The target is a cupin type-2 domain-containing protein from Candidatus Peregrinibacteria. The site is a largely nonpolar stretch of β-sheet, bordered by loops and a short helical segment.

Target sequence: MSTVKITRPSPVHEDDRGIITDLINTAENPVYHIGMITFTKGAVRANHYHKVSEQYDYILEGSIELVTKETDHPDAEVQTVVMHPGDLAYIPANVIHAYRALTPATIIDMTTRSREATGYEDDTVRAEPIL

The starting binder has three helices and reads: MSYADRLLERAQKIAKRMQEGKEPENYSKETVRQLLVTVAMVLISLGDVERVKRLMEIAQEDPSSKVVEEIEKILDSLEKQ

Structure prediction before any mutation:
């Protein structure tokens, strides 16, 4: 899957179950790492992409602007979405992403590559800021 | 069977495998991490923001036994529902 998706998991919206099902069925690239990241208002993070890792970010508190750009073609446009508590973002590999907190915010960050795996540092590629 | 139910069943199997014939100090760190991720995904799929936050706060304090204890409480609670 190469497209960013934003969903709201149950029980907030019945239609969100499709995205969560994809998480279960990704046996080839399971989530190996989970963390909690906090933002002060206005903080900007990331401005990078991952060569292999996929990322799932769940908004616990606050409002946060997610900005993404696909690296697959030169004409890719920057996409922007404002996320709120209960939203889940799926960010595939090779998609530049950055976050800007519009309020103090907290997210749960889940990734498919362990930070302890050999080559982890090579997976993250710094990109020209899109925020 | 719902996505949350499948995740819960998976978490219960991981927990049993983790505890099988072992003292808590001998639990595999990788297995504890997999259990943590799976339980967090269950809570997220249920929209249980309060328990996700508490679980992650405990996990960041870095005692494995505290994480497992909290996970067991969560799993017991979800089974009764």
């Amino acid at each position: 899957m190469s497209t960013v998706k934003i969903t709201r998991p149950s029980p907030v919206h019945e239609d969100d179950r499709g995205i969560i099902t994809d998480l279960i069925n990704t046996a080839e690239n399971p989530v190996y790492h989970i963390g909690m990241i906090t933002f002060t208002k206005g903080a900007v993070r990331a401005n990078h992409y991952h060569k292999v890792s996929e990322q799932y970010d769940y908004i616990l508190e606050g409002s946060i602007e997610l900005v993404t750009k696909e690296t697959d073609h030169p004409d890719a446009e920057v996409q922007t979405v404002v996320m709120h508590p209960g939203d889940l973002a799926y960010i595939p590999a090779n998609v530049i992403h950055a976050y800007r907190a519009l309020t103090p915010a907290t997210i749960i960050d889940m990734t498919t590559r362990s930070r302890e795996a050999t080559g982890y540092e090579d997976d993250t590629v710094r990109a020209e800021p899109i925020l | 069977m719902s996505y949350a139910d499948r995740l819960l069943e998976r978490a219960q199997k991981i927990a049993k495998r983790m505890q099988e014939g072992k003292e808590p100090e001998n639990y595999s760190k990788e297995t504890v991490r997999q259990l943590l991720v799976t339980v967090a995904m269950v809570l997220i799929s249920l929209g249980d923001v309060e328990r996700v936050k508490r679980l992650m706060e405990i996990a960041q304090e870095d005692p494995s036994s505290k994480v497992v204890e909290e996970i067991e409480k969560i799993l017991d609670s979800l089974e009764k529902q």

Everything said here about binding comes from computed structures, with nothing measured at the bench. Each trial is compared with the parent sequence, meaning the best design up to that point. Substitutions always refer to the binder.

The first trial combines L7F and K53Y, and it ranks far lower, with no reliable binding pose. L7 has no steady target contact in the parent, while K53, on helix 3, lies against target L60 and forms a salt bridge with E61. Tyrosine cannot supply that positive charge, a plausible cost, though L7F may contribute too.

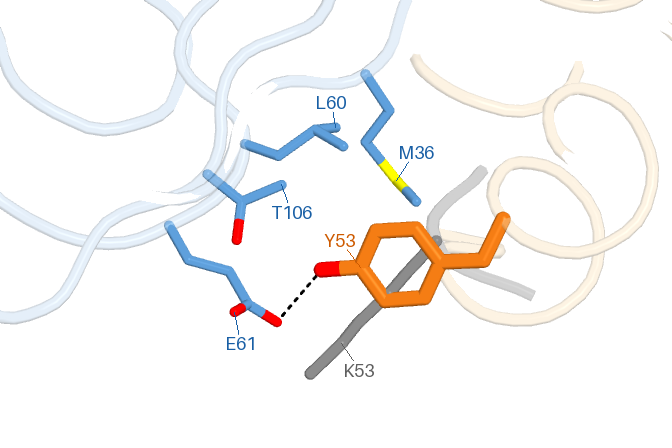
K53Y near target M36, L60, E61 and T106, with the old side chain in gray, the new one in orange and target residues in blue. The close-ups each come from a single predicted structure, whose polar contacts are dashed; only those that persist from model to model count as bonds in the text.

Y3T with V37I is predicted to improve binding. On helix 2, V37 sits against target V31 and I34, and isoleucine's extra carbon extends that contact to Y32 and H33. On helix 1, Y3 rests on target I20 and I24, whereas threonine only grazes T21. Binder I44 and V52 gain contacts with target L88 and Y58 respectively, although binder Q60 loses its hydrogen bond to the backbone of target M36. Better filling at position 37 is an attractive explanation, but neither substitution is tested alone. Both carry forward.

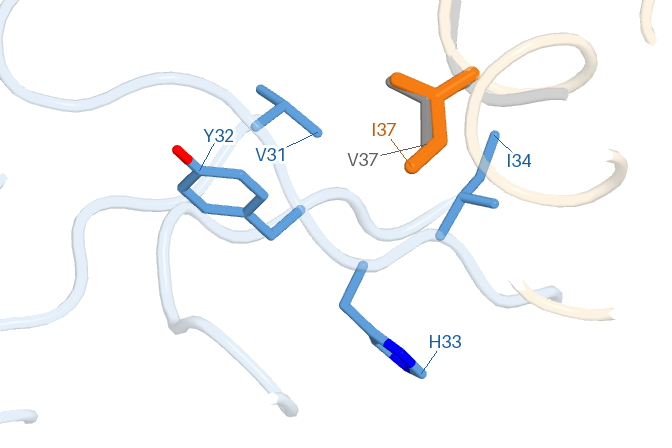
V37I beside target V31, Y32, H33 and I34.

With M41Y, predicted affinity falls steeply and the model cannot place the binder with confidence. M41, on helix 2, nestles among target L23, I24 and V31. A flexible methionine can adapt to such a nonpolar patch, where a rigid ring with a hydroxyl probably fits poorly.

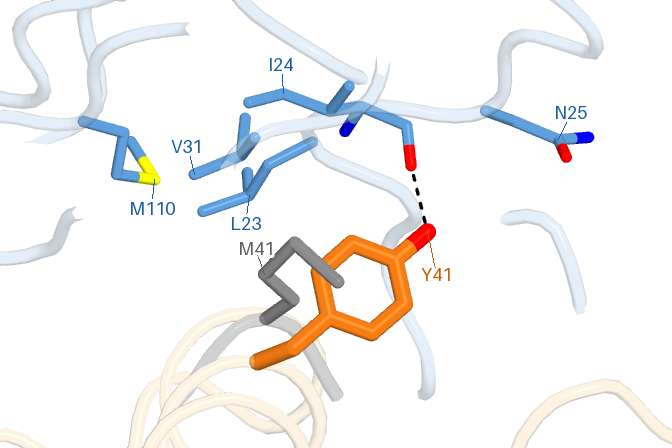
M41Y among target L23, I24, N25, V31 and M110.

A4S is predicted to be beneficial and joins the parent sequence. The helix 1 alanine has no consistent target contact, and serine only brushes target I19 and I20. Elsewhere, binder R33 gains a hydrogen bond to the backbone of target Y32, while binder M41 loses contact with V31. A subtle repositioning is possible, but the local contacts do not explain the gain.

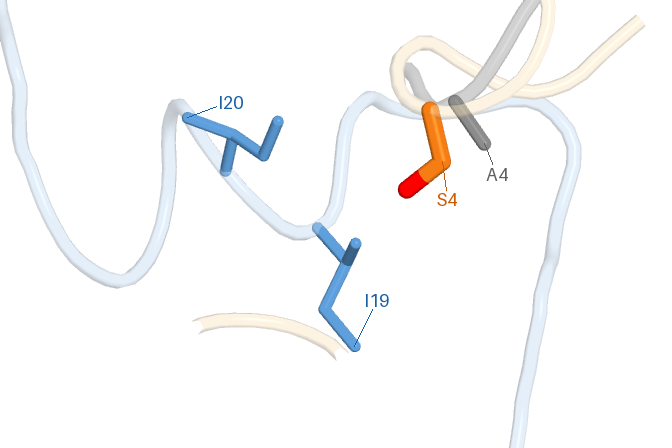
A4S next to target I19 and I20.

Pairing L7I with S45R is predicted to diminish binding greatly, and no dependable pose emerges. In this parent, binder L7 and S45 both touch target I20. A long, charged arginine could crowd that nonpolar spot, and a β-branched isoleucine could disturb helix 1. The trial cannot separate these effects.

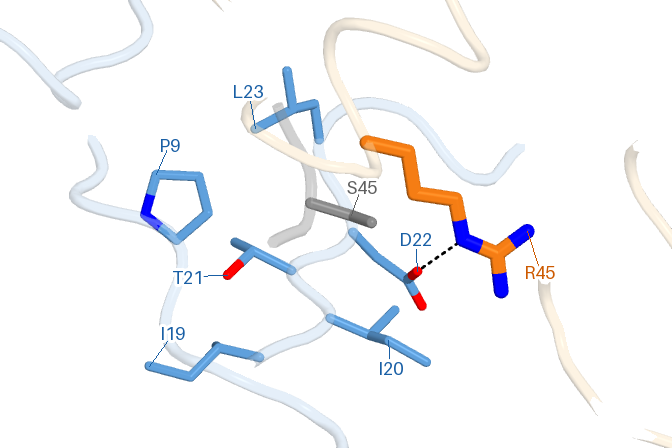
S45R near target P9, I20, T21 and L23.

R33L plus M56I ranks much lower. On helix 2, leucine trades R33's hydrogen bond to the target Y32 backbone for nonpolar contact with Y32 and I34. On helix 3, M56 spans target I34 and I108, but the shorter isoleucine meets I34 and G35. The binder also adopts a different pose, so these contacts may reflect the move as much as the side chains.

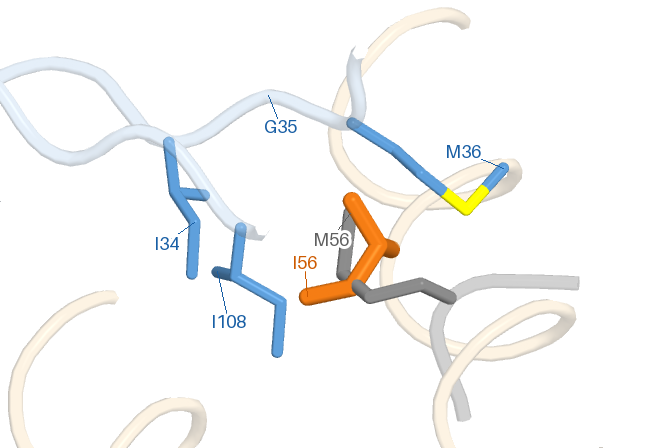
M56I by target I34, G35, M36 and I108.

S2H and R33D together are predicted to be strongly deleterious, leaving the pose uncertain. Binder S2, in the N-terminal loop, hydrogen-bonds to target E14, and the larger histidine may not reproduce that geometry. Aspartate at position 33 reverses the charge and cannot donate arginine's hydrogen bond to the Y32 backbone. Either could be responsible.

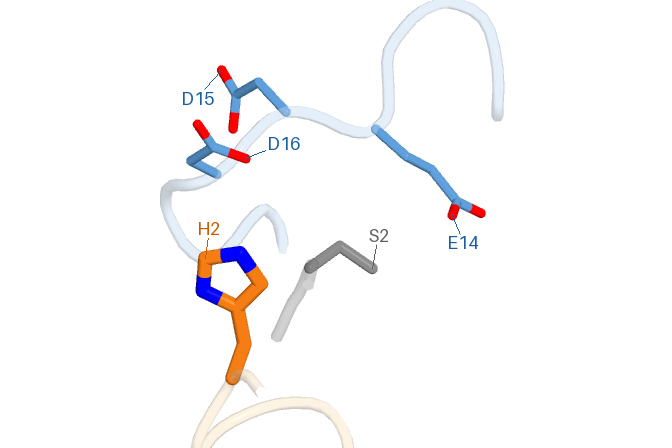
S2H overlaid on the parent's pose, near target E14, D15 and D16.

The next trial puts V42Y and L46Y into helix 2, and predicted affinity falls. V42 contacts target I20, but its replacement finds no stable partner. L46 only skims target S10, P11 and E14, while tyrosine there settles against P11. Binder M41 also loses contact with target T26. The ring's contact with proline apparently does not make up for the losses.

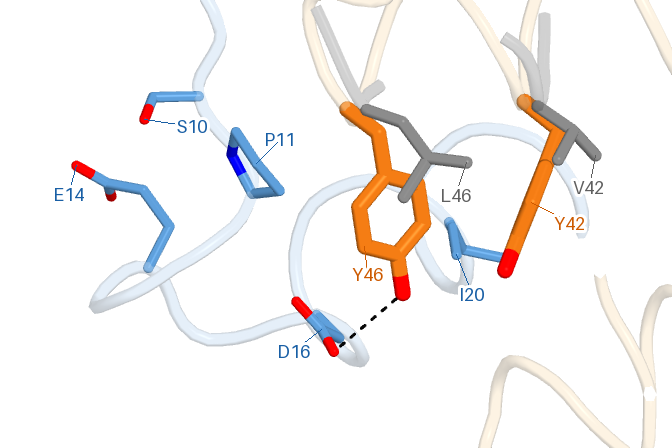
V42Y and L46Y with target S10, P11, E14, D16 and I20.

R33Y alone is predicted to impair binding severely, with no convincing placement of the binder. This isolates position 33, where leucine and aspartate were each tried with a second substitution. All three lack arginine's positive charge and long, flexible reach to the target Y32 backbone, so one or both features probably matter.

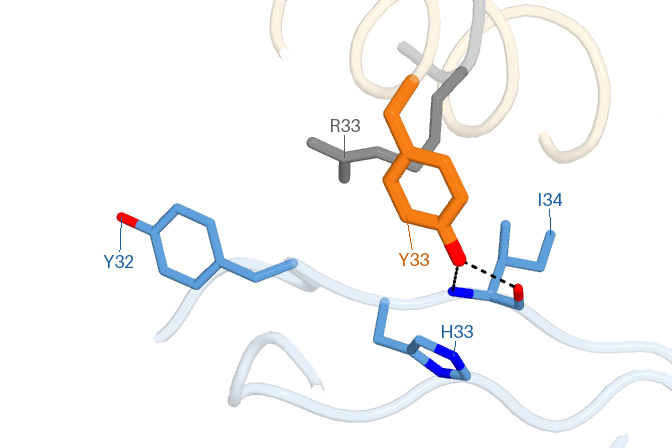
R33Y alongside target Y32, H33 and I34.

Combining L7F with V49D ranks far lower. Phenylalanine loses L7's contact with target I20. V49, on helix 3, lies against target Y58 and L60, and aspartate keeps both neighbors while adding a hydrogen bond to Y58. However, the pose shifts, separating binder I44 from target L88 and binder V52 from Y58. One hydrogen bond may not repay the cost of stripping water from a carboxylate, though L7F confounds that reading.

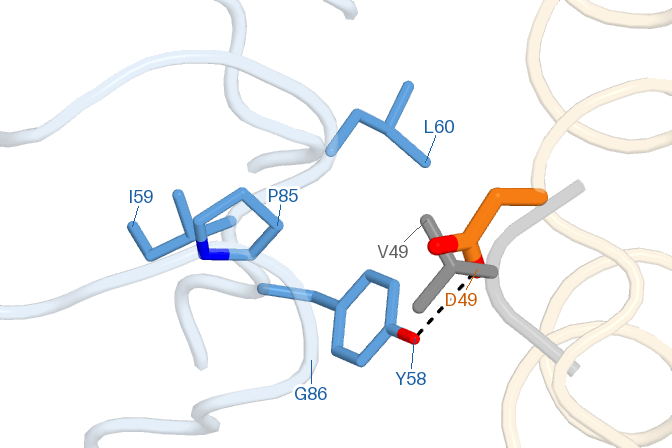
V49D near target Y58, L60, P85 and G86.

Q34E with E79K is predicted to boost binding, and both are retained. Q34, on helix 2, makes only glancing contact with target V31 and Y32, and glutamate makes none that persists. Position 79, in the C-terminal loop, has no steady target contact before or after. The gains appear on helix 1, where T3 and R6 now lean on target I24 and R10 hydrogen-bonds to its backbone, while binder M41 gives up I24 and T26. Any effect of the new charges therefore seems indirect.

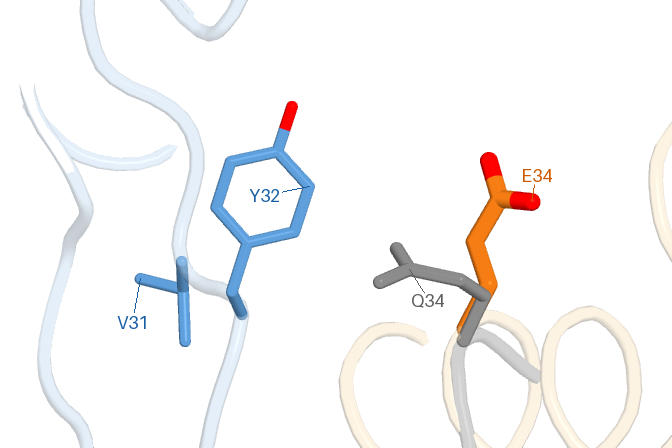
Q34E beside target V31 and Y32.

Predicted affinity drops sharply with M56K, and the binder has no well-defined pose. Lysine is about as long as methionine, but it would bring a charge to the spot between target I34 and I108. Taken with the earlier, paired M56I trial, this suggests a need for both reach and nonpolar character.

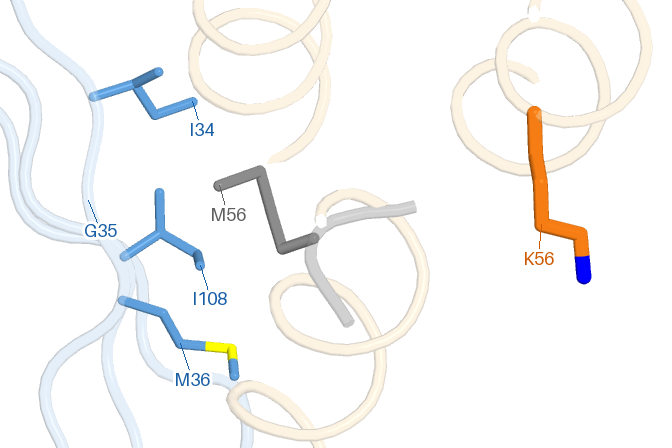
M56K superimposed on the parent's pose, with target I34, G35, M36 and I108.

I44T is predicted to be highly deleterious and yields no trustworthy pose. I44, on helix 2, fits against target Y58 and L88. Threonine keeps the β-branch but is smaller and polar, so it likely leaves a gap and puts a hydroxyl in greasy surroundings.

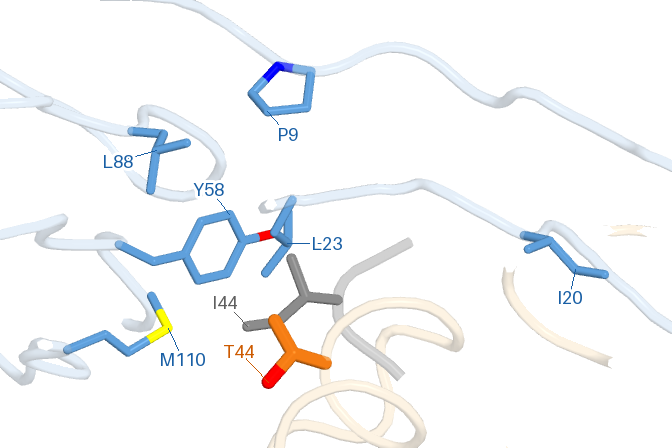
I44T surrounded by target P9, I20, L23, Y58, L88 and M110.

Q60V is predicted to be neutral, so the parent keeps glutamine. Both side chains rest against target M36 from helix 3. Q60's backbone hydrogen bond was already lost in the second trial, which may explain why its amide is dispensable.

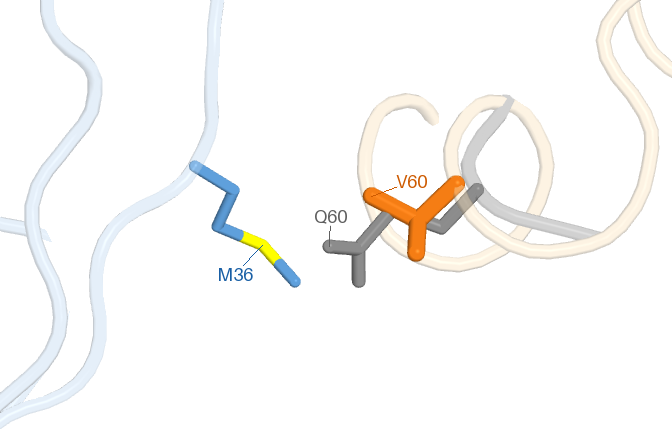
Q60V next to target M36.

L7R ranks much lower. L7 has no lasting target contact in this parent, and arginine merely grazes target I24 and N25. Yet binder T3 loses I20 and I24, and R6 loses I24, even as M41 regains it. This suggests that leucine helps hold helix 1 in position.

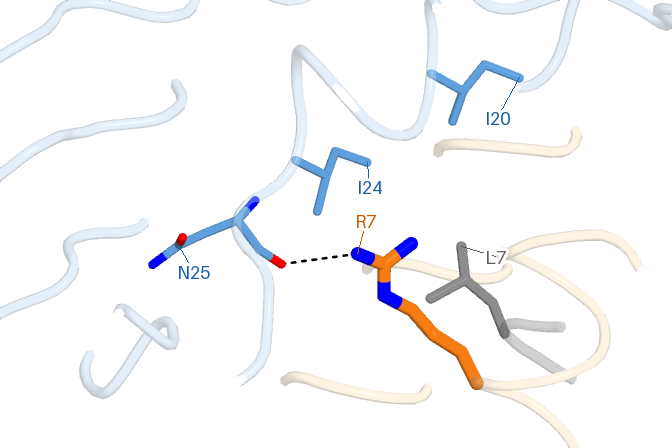
L7R near target I20, I24 and N25.

L7P together with E57D is predicted to diminish binding heavily. Position 7 stays without steady target contact, and either acid at position 57 only brushes target M36. The same T3 and R6 contacts disappear as with L7R. Proline probably distorts helix 1, although a contribution from E57D cannot be excluded.

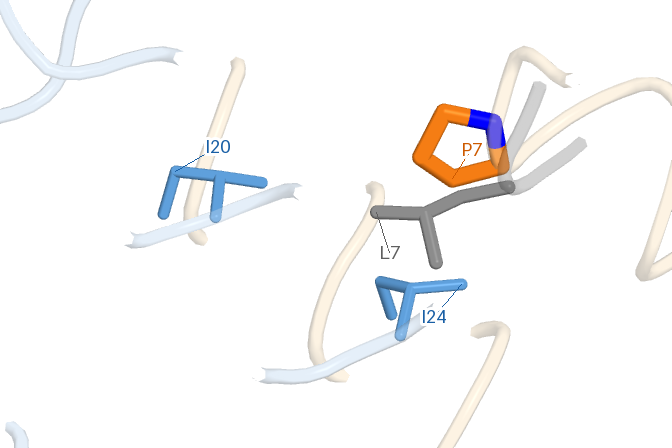
L7P with target I20 and I24.

V52P is predicted to impair binding drastically, and the pose becomes unreliable. V52 presses against target Y58 and L60 from within helix 3. Proline lacks the backbone NH needed for helical hydrogen bonding, so it could disrupt both this contact and those of neighboring residues.

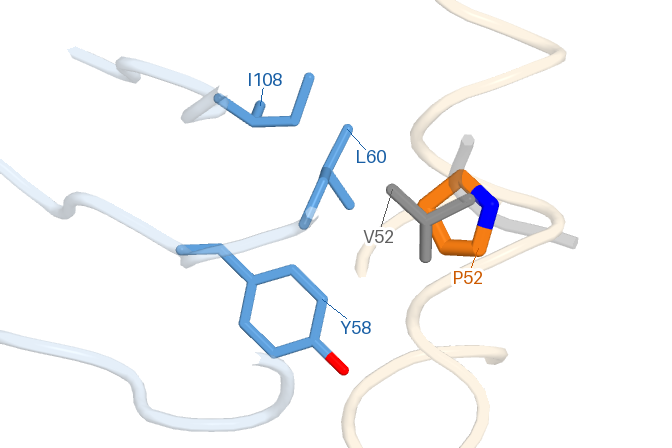
V52P laid onto the parent's pose, beside target Y58, L60 and I108.

R10Q with I37W ranks far lower, without a credible pose. Glutamine is shorter than R10 and may not reach the backbone of target I24. I37 already fits along target V31 through I34, where tryptophan may be too bulky. Neither substitution is isolated here.

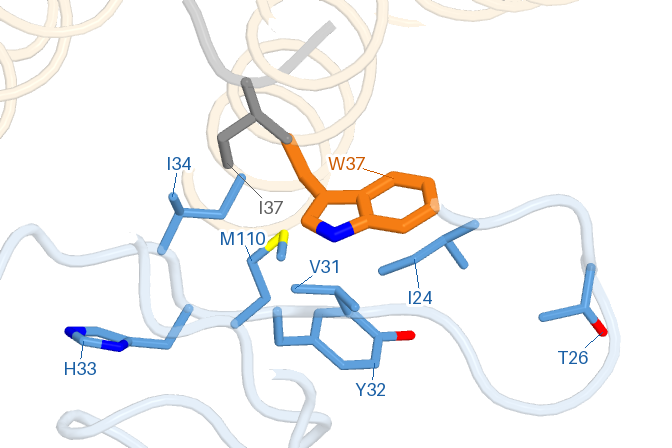
I37W near target I24, V31, Y32, H33 and I34.

The best design overall carries Y3T, A4S, Q34E, V37I and E79K. It ranks far higher than the start, and its interface is predicted with confidence.

Final sequence: MSTSDRLLERAQKIAKRMQEGKEPENYSKETVRELLITVAMVLISLGDVERVKRLMEIAQEDPSSKVVEEIEKILDSLKKQ

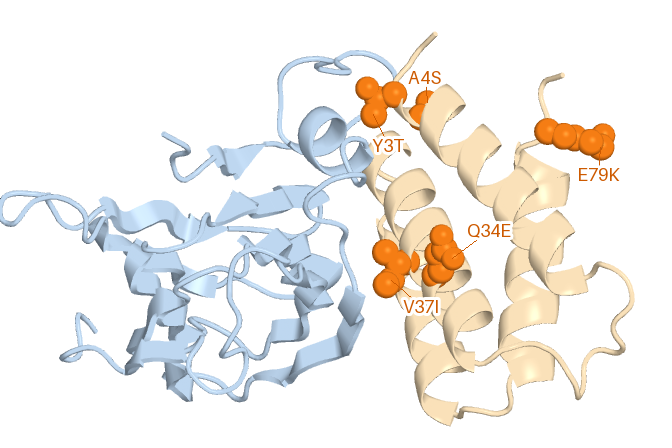
The final complex, with the target in pale blue, the binder in pale orange and side chains that differ from the start as orange spheres.

For this target, the predictions favor a core of aliphatic and methionine side chains from helices 2 and 3. Binder L36 and I37 cover the strand around target I34, M41 meets L23 and V31, and I44 meets Y58 and L88. Binder V49 and V52 share target Y58 and L60, while M56 reaches I34 and I108. Single substitutions argue most directly for a flexible nonpolar residue at 41 and for nonpolar bulk at 44 and 56.

Around that core, the favored design pairs binder K53 with target E61 and sets T3, R6 and R10 against target I24, with T3 also making a backbone hydrogen bond to E14. Binder L7 and R33 appear worth keeping even though neither is a steady contact in the final model, whereas position 60 accepts glutamine or valine. The predictions disfavor charged or polar groups in the nonpolar core, large aromatic rings in its snug positions, and proline within the helices.